Side-chain substitutions in a nanobody against a bacterial DNA-binding transcriptional regulator

The surface this nanobody covered on its target, a bacterial DNA-binding transcriptional regulator, was mostly helical, with leucines set among lysines and glutamates and loops adjoining the helices.

Target sequence: MKNLDDRDNWKNEDTTRLFRAVLELKTVNEAEMFFRDLMTPQEIETFAERFKVAELLTKGVSYREIYKQTKVSTATITRINQWLERGMGGYKMAISRLNLTGKHQHTKTGTVL

Starting nanobody: QVQLQESGGGLVQAGGSLRLSCAASGNTSSISLSGWYRQAPGKERELVAGIFKTGLTFYADSVKGRFTISRDNAKNTVYLQMNSLKPEDTAVYYCAVVSSDKYSVVNYTLYWGQGTQVTVSS

In silico complex, binder last:
């Protein structure tokens, strides 16, 4: 399977510096401060919506139902799904870590059947 | 509720293989993500591998190419095939699943298994 981002023209010292700064953020509040300085409210909302679409897609939610919830176009949902499946793996990594490591989740111990 | 039962741990020589199993029971239809994490003494737990309801998989860089996660939907069981084991893989391995309303990204519950010890001797 080909990686959709095989054309890596966007990587440079400036983008690397940006992502190093992102890695210094330690709390949701710190991330909100930094990204609100960097982005407009519309940009924040758009990217949050894209992430939600990716999450719904990993749950097997149909495109029709995603549209009902989000009003994101089928074309946009398709593009997000392409990146979820064949992109850099970033959506899968972030969603897995957010949901499985339990940082902000209710946790239960399993029992023997 | 969801109940999890791990099996397959044990002692193995470096370079060897083990297969961990995690059988799920209860309200398994709400499981959207299953995975394995591990915790070595004195270290923070690490997400090792995950498999989404759709079949997409994720691996930590430290195990990529050596470990394979898979799922048998008929048995509600998730497997972790661990090959080319190293002493650094020694840890308690926990099965984990995410149960959530299908249409919600904010309301989810994480269930853990009891853990199974994997010890890799040099």
């Amino acid at each position: 399977m080909k990686n959709l981002d095989d054309r890596d023209n966007w990587k440079n010292e400036d983008t690397t510096r940006l992502f190093r700064a992102v890695l210094e953020l330690k709390t949701v509040n710190e991330a909100e401060m930094f990204f609100r300085d960097l982005m407009t409210p519309q940009e924040i909302e758009t990217f949050a919506e894209r992430f939600k679409v990716a999450e719904l897609l990993t749950k097997g939610v149909s495109y029709r139902e995603i549209y009902k919830q989000t009003k994101v176009s089928t074309a946009t949902i398709t593009r997000i799904n392409q990146w979820l499946e064949r992109g850099m793996g970033g959506y899968k990594m972030a969603i897995s870590r957010l949901n499985l490591t339990g940082k902000h989740q209710h946790t239960k111990t399993g029992t023997v059947l | 509720q969801v109940q999890l039962q791990e099996s397959g741990g044990g002692l193995v020589q470096a370079g060897g293989s083990l297969r961990l199993s995690c059988a799920a029971s209860g309200n398994t239809s709400s499981i959207s993500l299953s995975g394995w994490y591990r915790q070595a003494p004195g270290k923070e737990r690490e997400l090792v591998a995950g498999i989404f309801k759709t079949g997409l998989t994720f691996y930590a860089d430290s195990v990529k190419g050596r470990f394979t996660i898979s799922r048998d939907n008929a048995k509600n069981t998730v497997y972790l095939q661990m090959n080319s084991l190293k002493p650094e893989d020694t840890a308690v391995y926990y099965c984990a699943v995410v149960s959530s309303d299908k249409y919600s990204v904010v309301n989810y519950t994480l269930y853990w298994g009891q853990g199974t010890q994997v010890t890799v001797s040099s």

All structures were computed, and every outcome is a prediction from a modelled interface, not a measurement. Numbering is sequential along each chain, with no antibody scheme.

At the start, CDR2 lay against target Thr58 and the region from Leu84 to Ser96, while CDR3 reached both the Lys59 area and the stretch around Leu100. Each round altered the baseline, meaning the best design so far.

1. S100N and Y108W changed CDR3, where Ser100 hydrogen-bonded to target Lys59 and Tyr108 only grazed target Leu98, Asn99, His104 and Gln105. Predicted binding showed a loss relative to the baseline. Asn100 hardly reached Lys59, and Trp108 only brushed Asn99. The pair probably gave up a hydrogen bond without gaining useful packing.

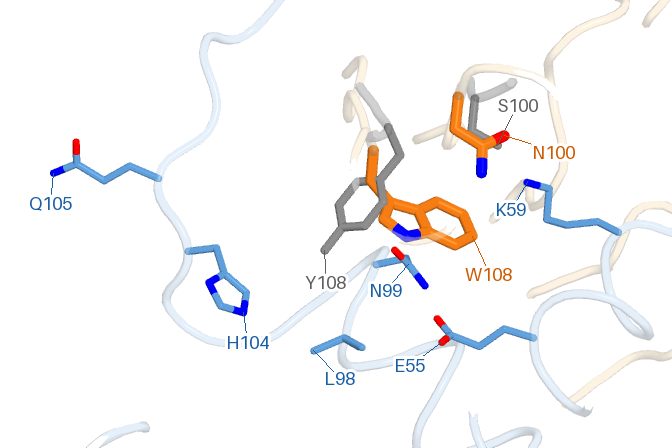
Y108W and S100N near target Lys59, Asn99 and Gln105, with old side chains gray, new ones orange and target residues blue. In every panel, a dashed line is a polar contact in that particular model; the text counts only contacts that most of the models share.

2. L56I and L110I replaced two leucines: Leu56 in CDR2 rested against target Leu84, Glu85 and Lys92, and Leu110 in CDR3 against target Leu100 and Gln105. With both, the binder was expected to bind far less tightly. It could not be placed reliably. Isoleucine branches closer to the backbone, which may have spoiled the fit at either site.

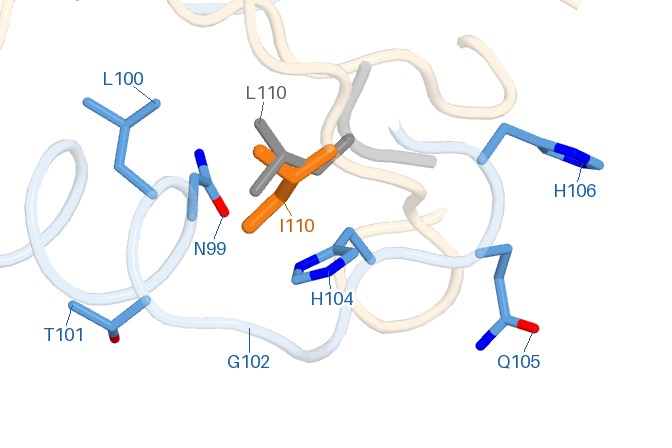
L110I beside target Asn99, Leu100 and Gln105.

3. S104P and Y111F altered Ser104, which made a backbone hydrogen bond with target Lys59, and Tyr111, which leaned on target Lys108. The predicted consequence was greatly weakened binding, with no dependable model of the complex. Proline lacks an amide hydrogen and restricts the backbone, so it may have distorted CDR3, although Y111F could also have contributed.

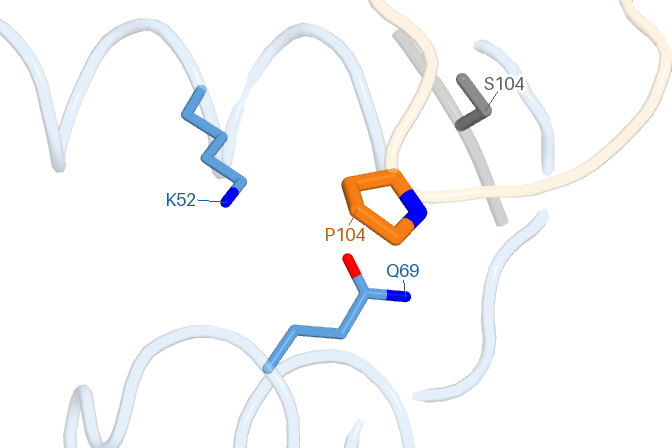
S104P with target Lys52 and Gln69.

4. F58I and Y108L exchanged two rings for aliphatic side chains. Phe58 in CDR2 had covered target Lys92, Met93 and Ser96, while Tyr108 made only glancing contacts. Computed binding came out about level with the baseline, which was kept. Leu108 settled against target Asn99, but Ile58 lost Ser96 and binder Leu47 lost target Arg97, so a gain and a loss may have cancelled.

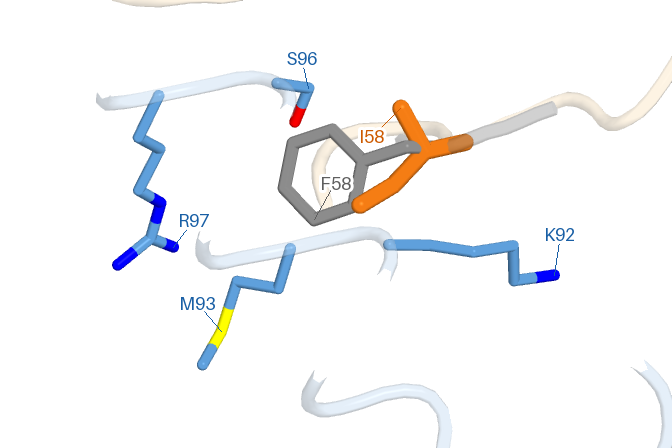
F58I facing target Lys92, Met93, Ser96 and Arg97.

5. Y108L alone replaced the tyrosine that skimmed target Asn99 and its neighbours. With this substitution, the binder was expected to bind more tightly, and it became the baseline. Leu108 again lay against Asn99, apparently fitting where the larger tyrosine and tryptophan rings sat poorly. The comparison also implied that F58I had offset this benefit in round 4.

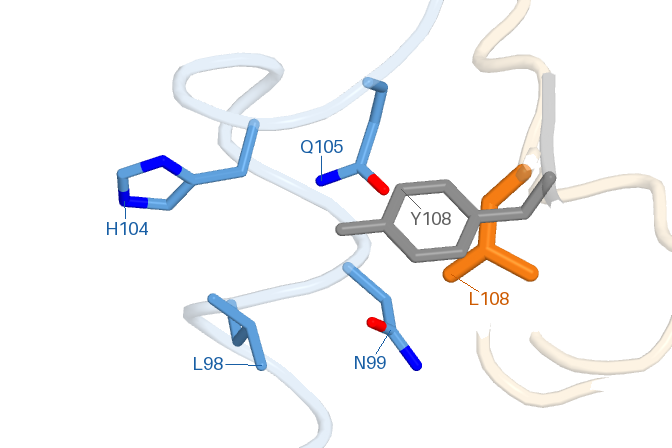
Y108L among target Leu98, Asn99, His104 and Gln105.

6. Y103T shortened a CDR3 residue that contacted target Val61 and Glu65 and made a backbone hydrogen bond with target Gln69. The modelled consequence was weakened binding. Thr103 kept Glu65 and the hydrogen bond but lost Val61. New contacts from binder Leu110 and Tyr111 did not compensate, suggesting that the ring's cover of the hydrophobic valine mattered.

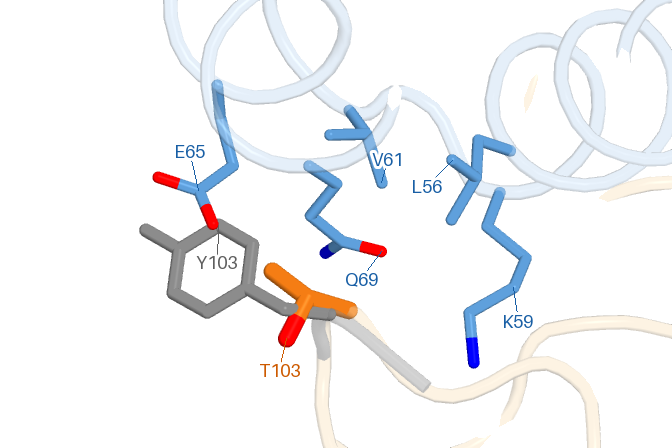
Y103T near target Val61, Glu65 and Gln69.

7. Y103N removed the same ring from target Val61, while L108Y restored tyrosine where leucine had met target Asn99. The result was a loss in predicted binding against the baseline. Like threonine, Asn103 kept target Glu65 and Gln69 but missed Val61, and Tyr108 touched target Asn99 and Gln105. Undoing round 5 probably contributed, so the asparagine's own cost remained uncertain.

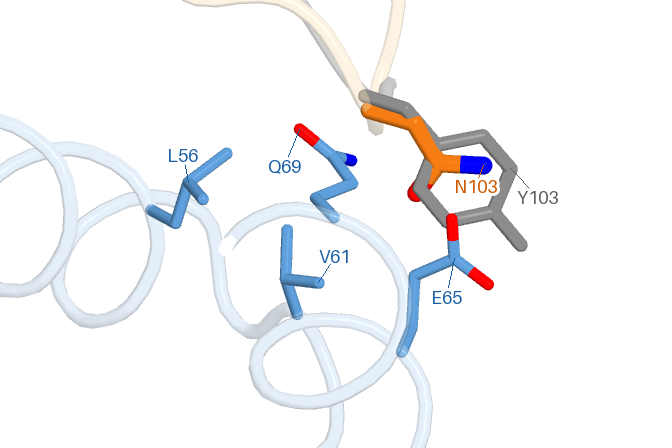
Y103N with target Leu56, Val61, Glu65 and Gln69.

8. S100F put a large ring in place of the serine that hydrogen-bonded to target Lys59. With it, the binder was expected to bind much less tightly, and its position on the target became uncertain. Phenylalanine cannot replace the hydroxyl's bond and may have crowded the loop. Together with round 1, this suggested a preference for a small polar side chain.

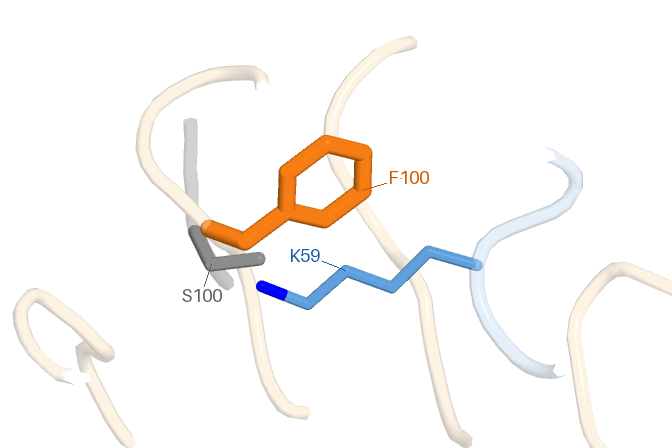
S100F beside target Lys59.

9. S32D in CDR1 and K53I in CDR2 changed two residues that made only faint contact with target Thr58 and Lys59 in the baseline. The predicted consequence was strengthened binding, and both were carried forward. Each new side chain pressed against Lys59, and Asp32 formed a salt bridge with it. Adding a negative charge and removing a positive one plausibly suited that lysine, though the two effects were not separated.

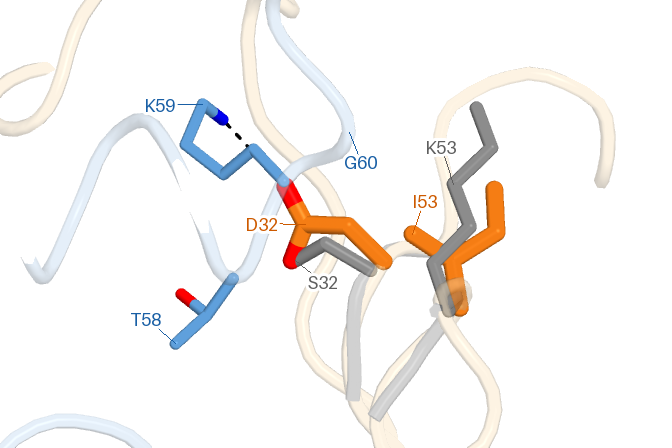
S32D and K53I around target Thr58, Lys59 and Gly60.

10. D32S and T57S replaced the aspartate paired with target Lys59 and a CDR2 threonine that made a backbone hydrogen bond with target Lys92. Computed binding fell below the baseline. Ser57 kept its bond, while Ser32 touched Lys59 without a salt bridge. Binder Leu47 and Phe52 also lost contacts. The missing charge was a likely cause, but T57S could have shared responsibility.

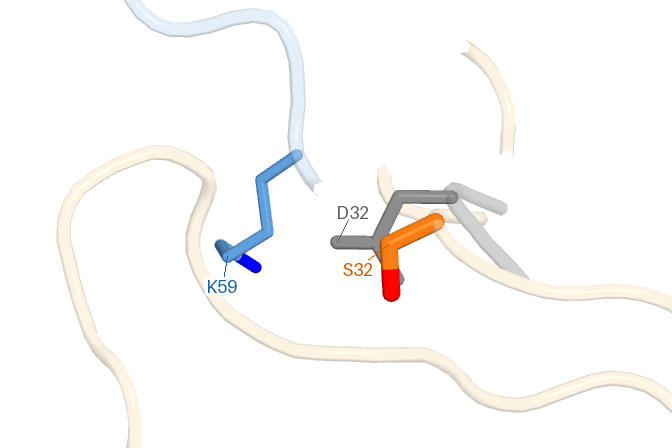
D32S next to target Lys59.

11. F58Y and V105T each introduced a hydroxyl. Phe58 had lain over target Lys92, Met93 and Ser96, and Val105 in CDR3 against target Glu55 and Leu56. With the pair, the binder was expected to bind more tightly, and it became the baseline. Tyr58 gave up Lys92 but hydrogen-bonded to target Arg97, while Thr105 kept the valine's partners. The new bond offered a plausible explanation, although neither substitution was tested alone.

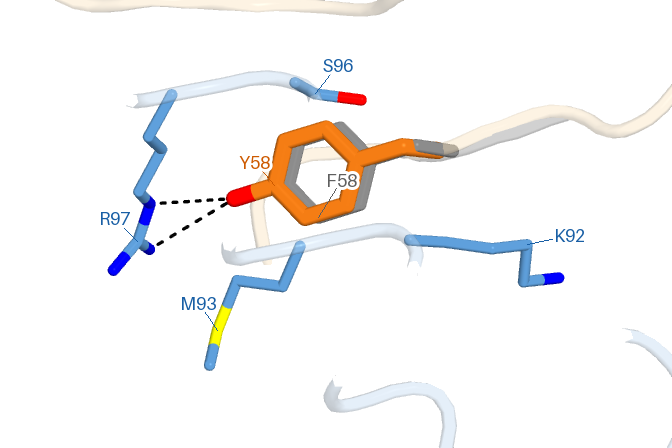
F58Y alongside target Lys92, Met93, Ser96 and Arg97.

12. V98P and T105I altered CDR3 at Val98, which sat against target Asn99 and Leu100, and at Thr105, which met target Glu55 and Leu56. The computed consequence was severely weakened binding, without a trustworthy placement. Proline near the base of the loop may have disrupted its shape, but the bulkier Ile105 could not be excluded as a cause.

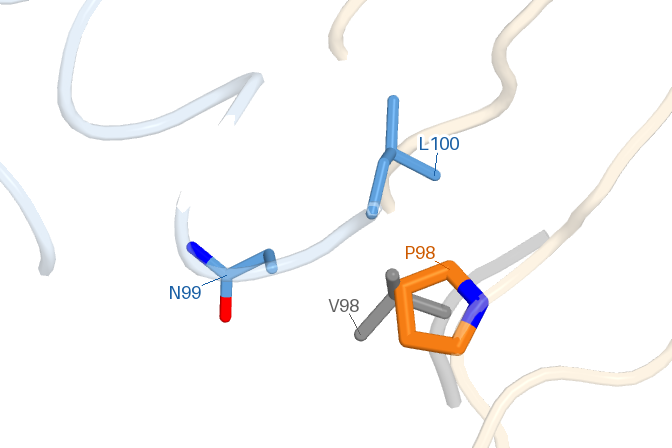
V98P near target Asn99 and Leu100.

13. Y58L and L110T replaced the tyrosine that touched target Met93 and Ser96 and bonded to Arg97, and the leucine resting on target Leu100. Predicted binding showed a loss relative to the baseline. Leu58 contacted target Lys92 and Ser96 but lost Met93 and Arg97. Thr110 kept Leu100 and added a hydrogen bond to the backbone of target Asn99, apparently too little to repay the lost ring and hydrophobic bulk.

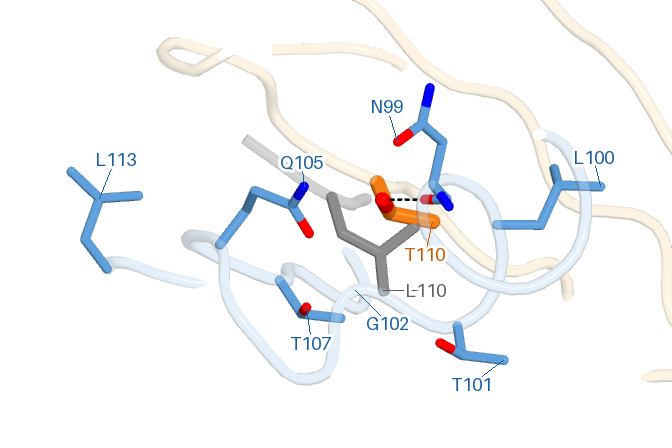
L110T with target Asn99, Leu100 and Gln105.

14. L56R and S104G changed the leucine lying against target Leu84, Glu85 and Lys92, and the serine with a backbone bond to target Lys59. With these, the binder was expected to bind far less tightly. No reliable arrangement emerged to show why. Arginine might have been repelled by Lys92 despite the nearby glutamate, or glycine might have loosened CDR3.

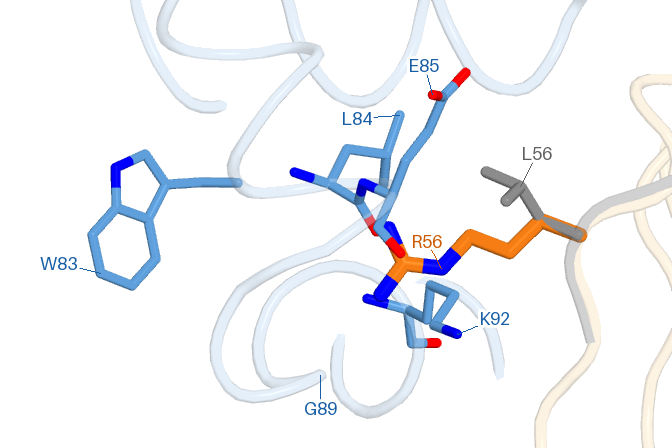
L56R laid onto the earlier design's pose, near target Leu84, Glu85 and Lys92.

15. D32E added one methylene to the side chain that formed the salt bridge with target Lys59. The predicted consequence was greatly weakened binding. Yet Glu32 retained both the contact and the bridge, and binder Lys102 and Trp112 gained interactions. The contacts did not explain the loss, but charge alone was evidently not enough here.

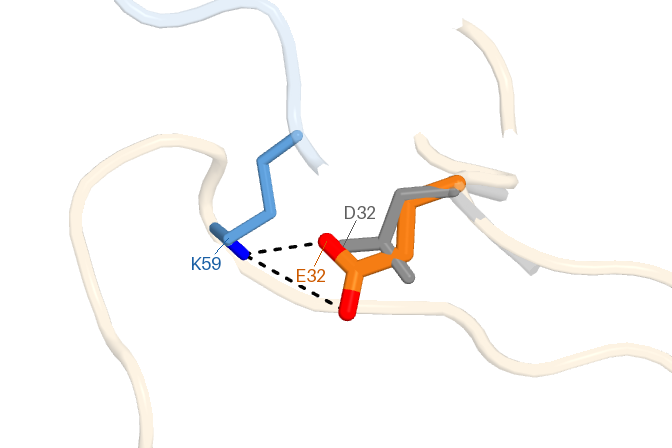
D32E beside target Lys59.

16. Y58D put a short acid in place of the ring that covered target Met93 and Ser96 and bonded to Arg97. Modelled binding dropped far below the baseline. Asp58 touched Met93 and hydrogen-bonded to Ser96 but made no salt bridge with Arg97, and binder Leu47, Leu56 and Tyr103 each lost an interaction. Aspartate was probably too short to reach the arginine and too polar to replace the ring.

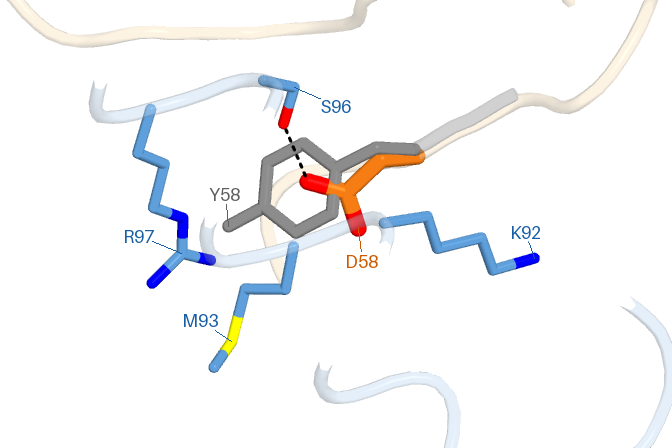
Y58D facing target Lys92, Met93, Ser96 and Arg97.

17. T54D and Y58L both fell in CDR2, where Thr54 touched target Thr58 and binder Tyr58 engaged target Met93, Ser96 and Arg97. With both, the binder was expected to bind much less tightly, and its placement was unreliable. Y58L had accompanied a milder loss in round 13, so Asp54 may have added a penalty, though the partner substitutions differed.

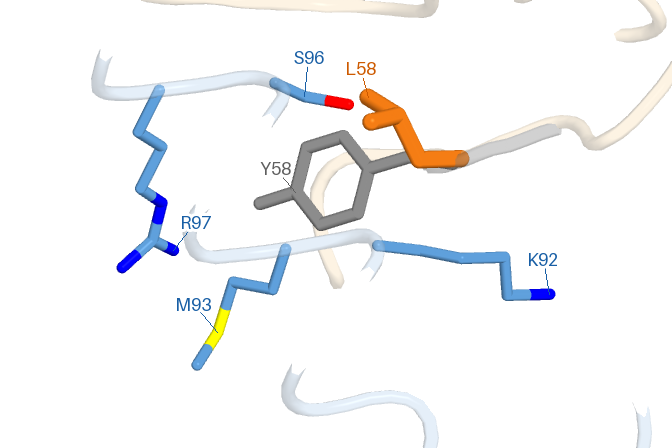
Y58L laid onto the earlier design's pose, with target Lys92, Met93, Ser96 and Arg97.

The best design was the one from round 11, carrying S32D, K53I, F58Y, V105T and Y108L. It was predicted to bind far better than the starting nanobody, and its interface was modelled with confidence.

Final nanobody: QVQLQESGGGLVQAGGSLRLSCAASGNTSSIDLSGWYRQAPGKERELVAGIFITGLTYYADSVKGRFTISRDNAKNTVYLQMNSLKPEDTAVYYCAVVSSDKYSTVNLTLYWGQGTQVTVSS

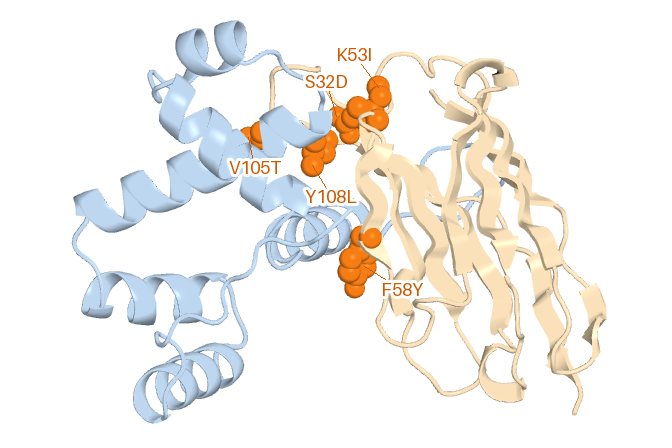
The whole final complex, with the target pale blue, the binder pale orange and side chains that differ from the start as orange spheres.

For this target, the predictions favored surrounding its Lys59 with several binder residues: aspartate at 32 for a salt bridge, isoleucine at 53 for packing, a small hydrogen-bonding serine at 100, and backbone bonds from Asp101 and Ser104. Along the target helix from Lys92 to Arg97, they favored an aromatic ring at binder position 58, with tyrosine able to reach the arginine, flanked by the hydrophobic binder residues Leu47, Phe52 and Leu56. In CDR3, the preferred arrangement put Tyr103 over target Val61 and Leu108 against target Asn99, and kept Val98 and Leu110 against target Leu100.

The clearest things to avoid, each predicted to hurt as a single substitution, were glutamate at binder position 32, aspartate at 58, phenylalanine at 100 and threonine at 103. The predictions also went strongly against variants with proline at 98, proline or glycine at 104, aspartate at 54 or a replacement for binder Leu56, although those warnings came only from paired substitutions.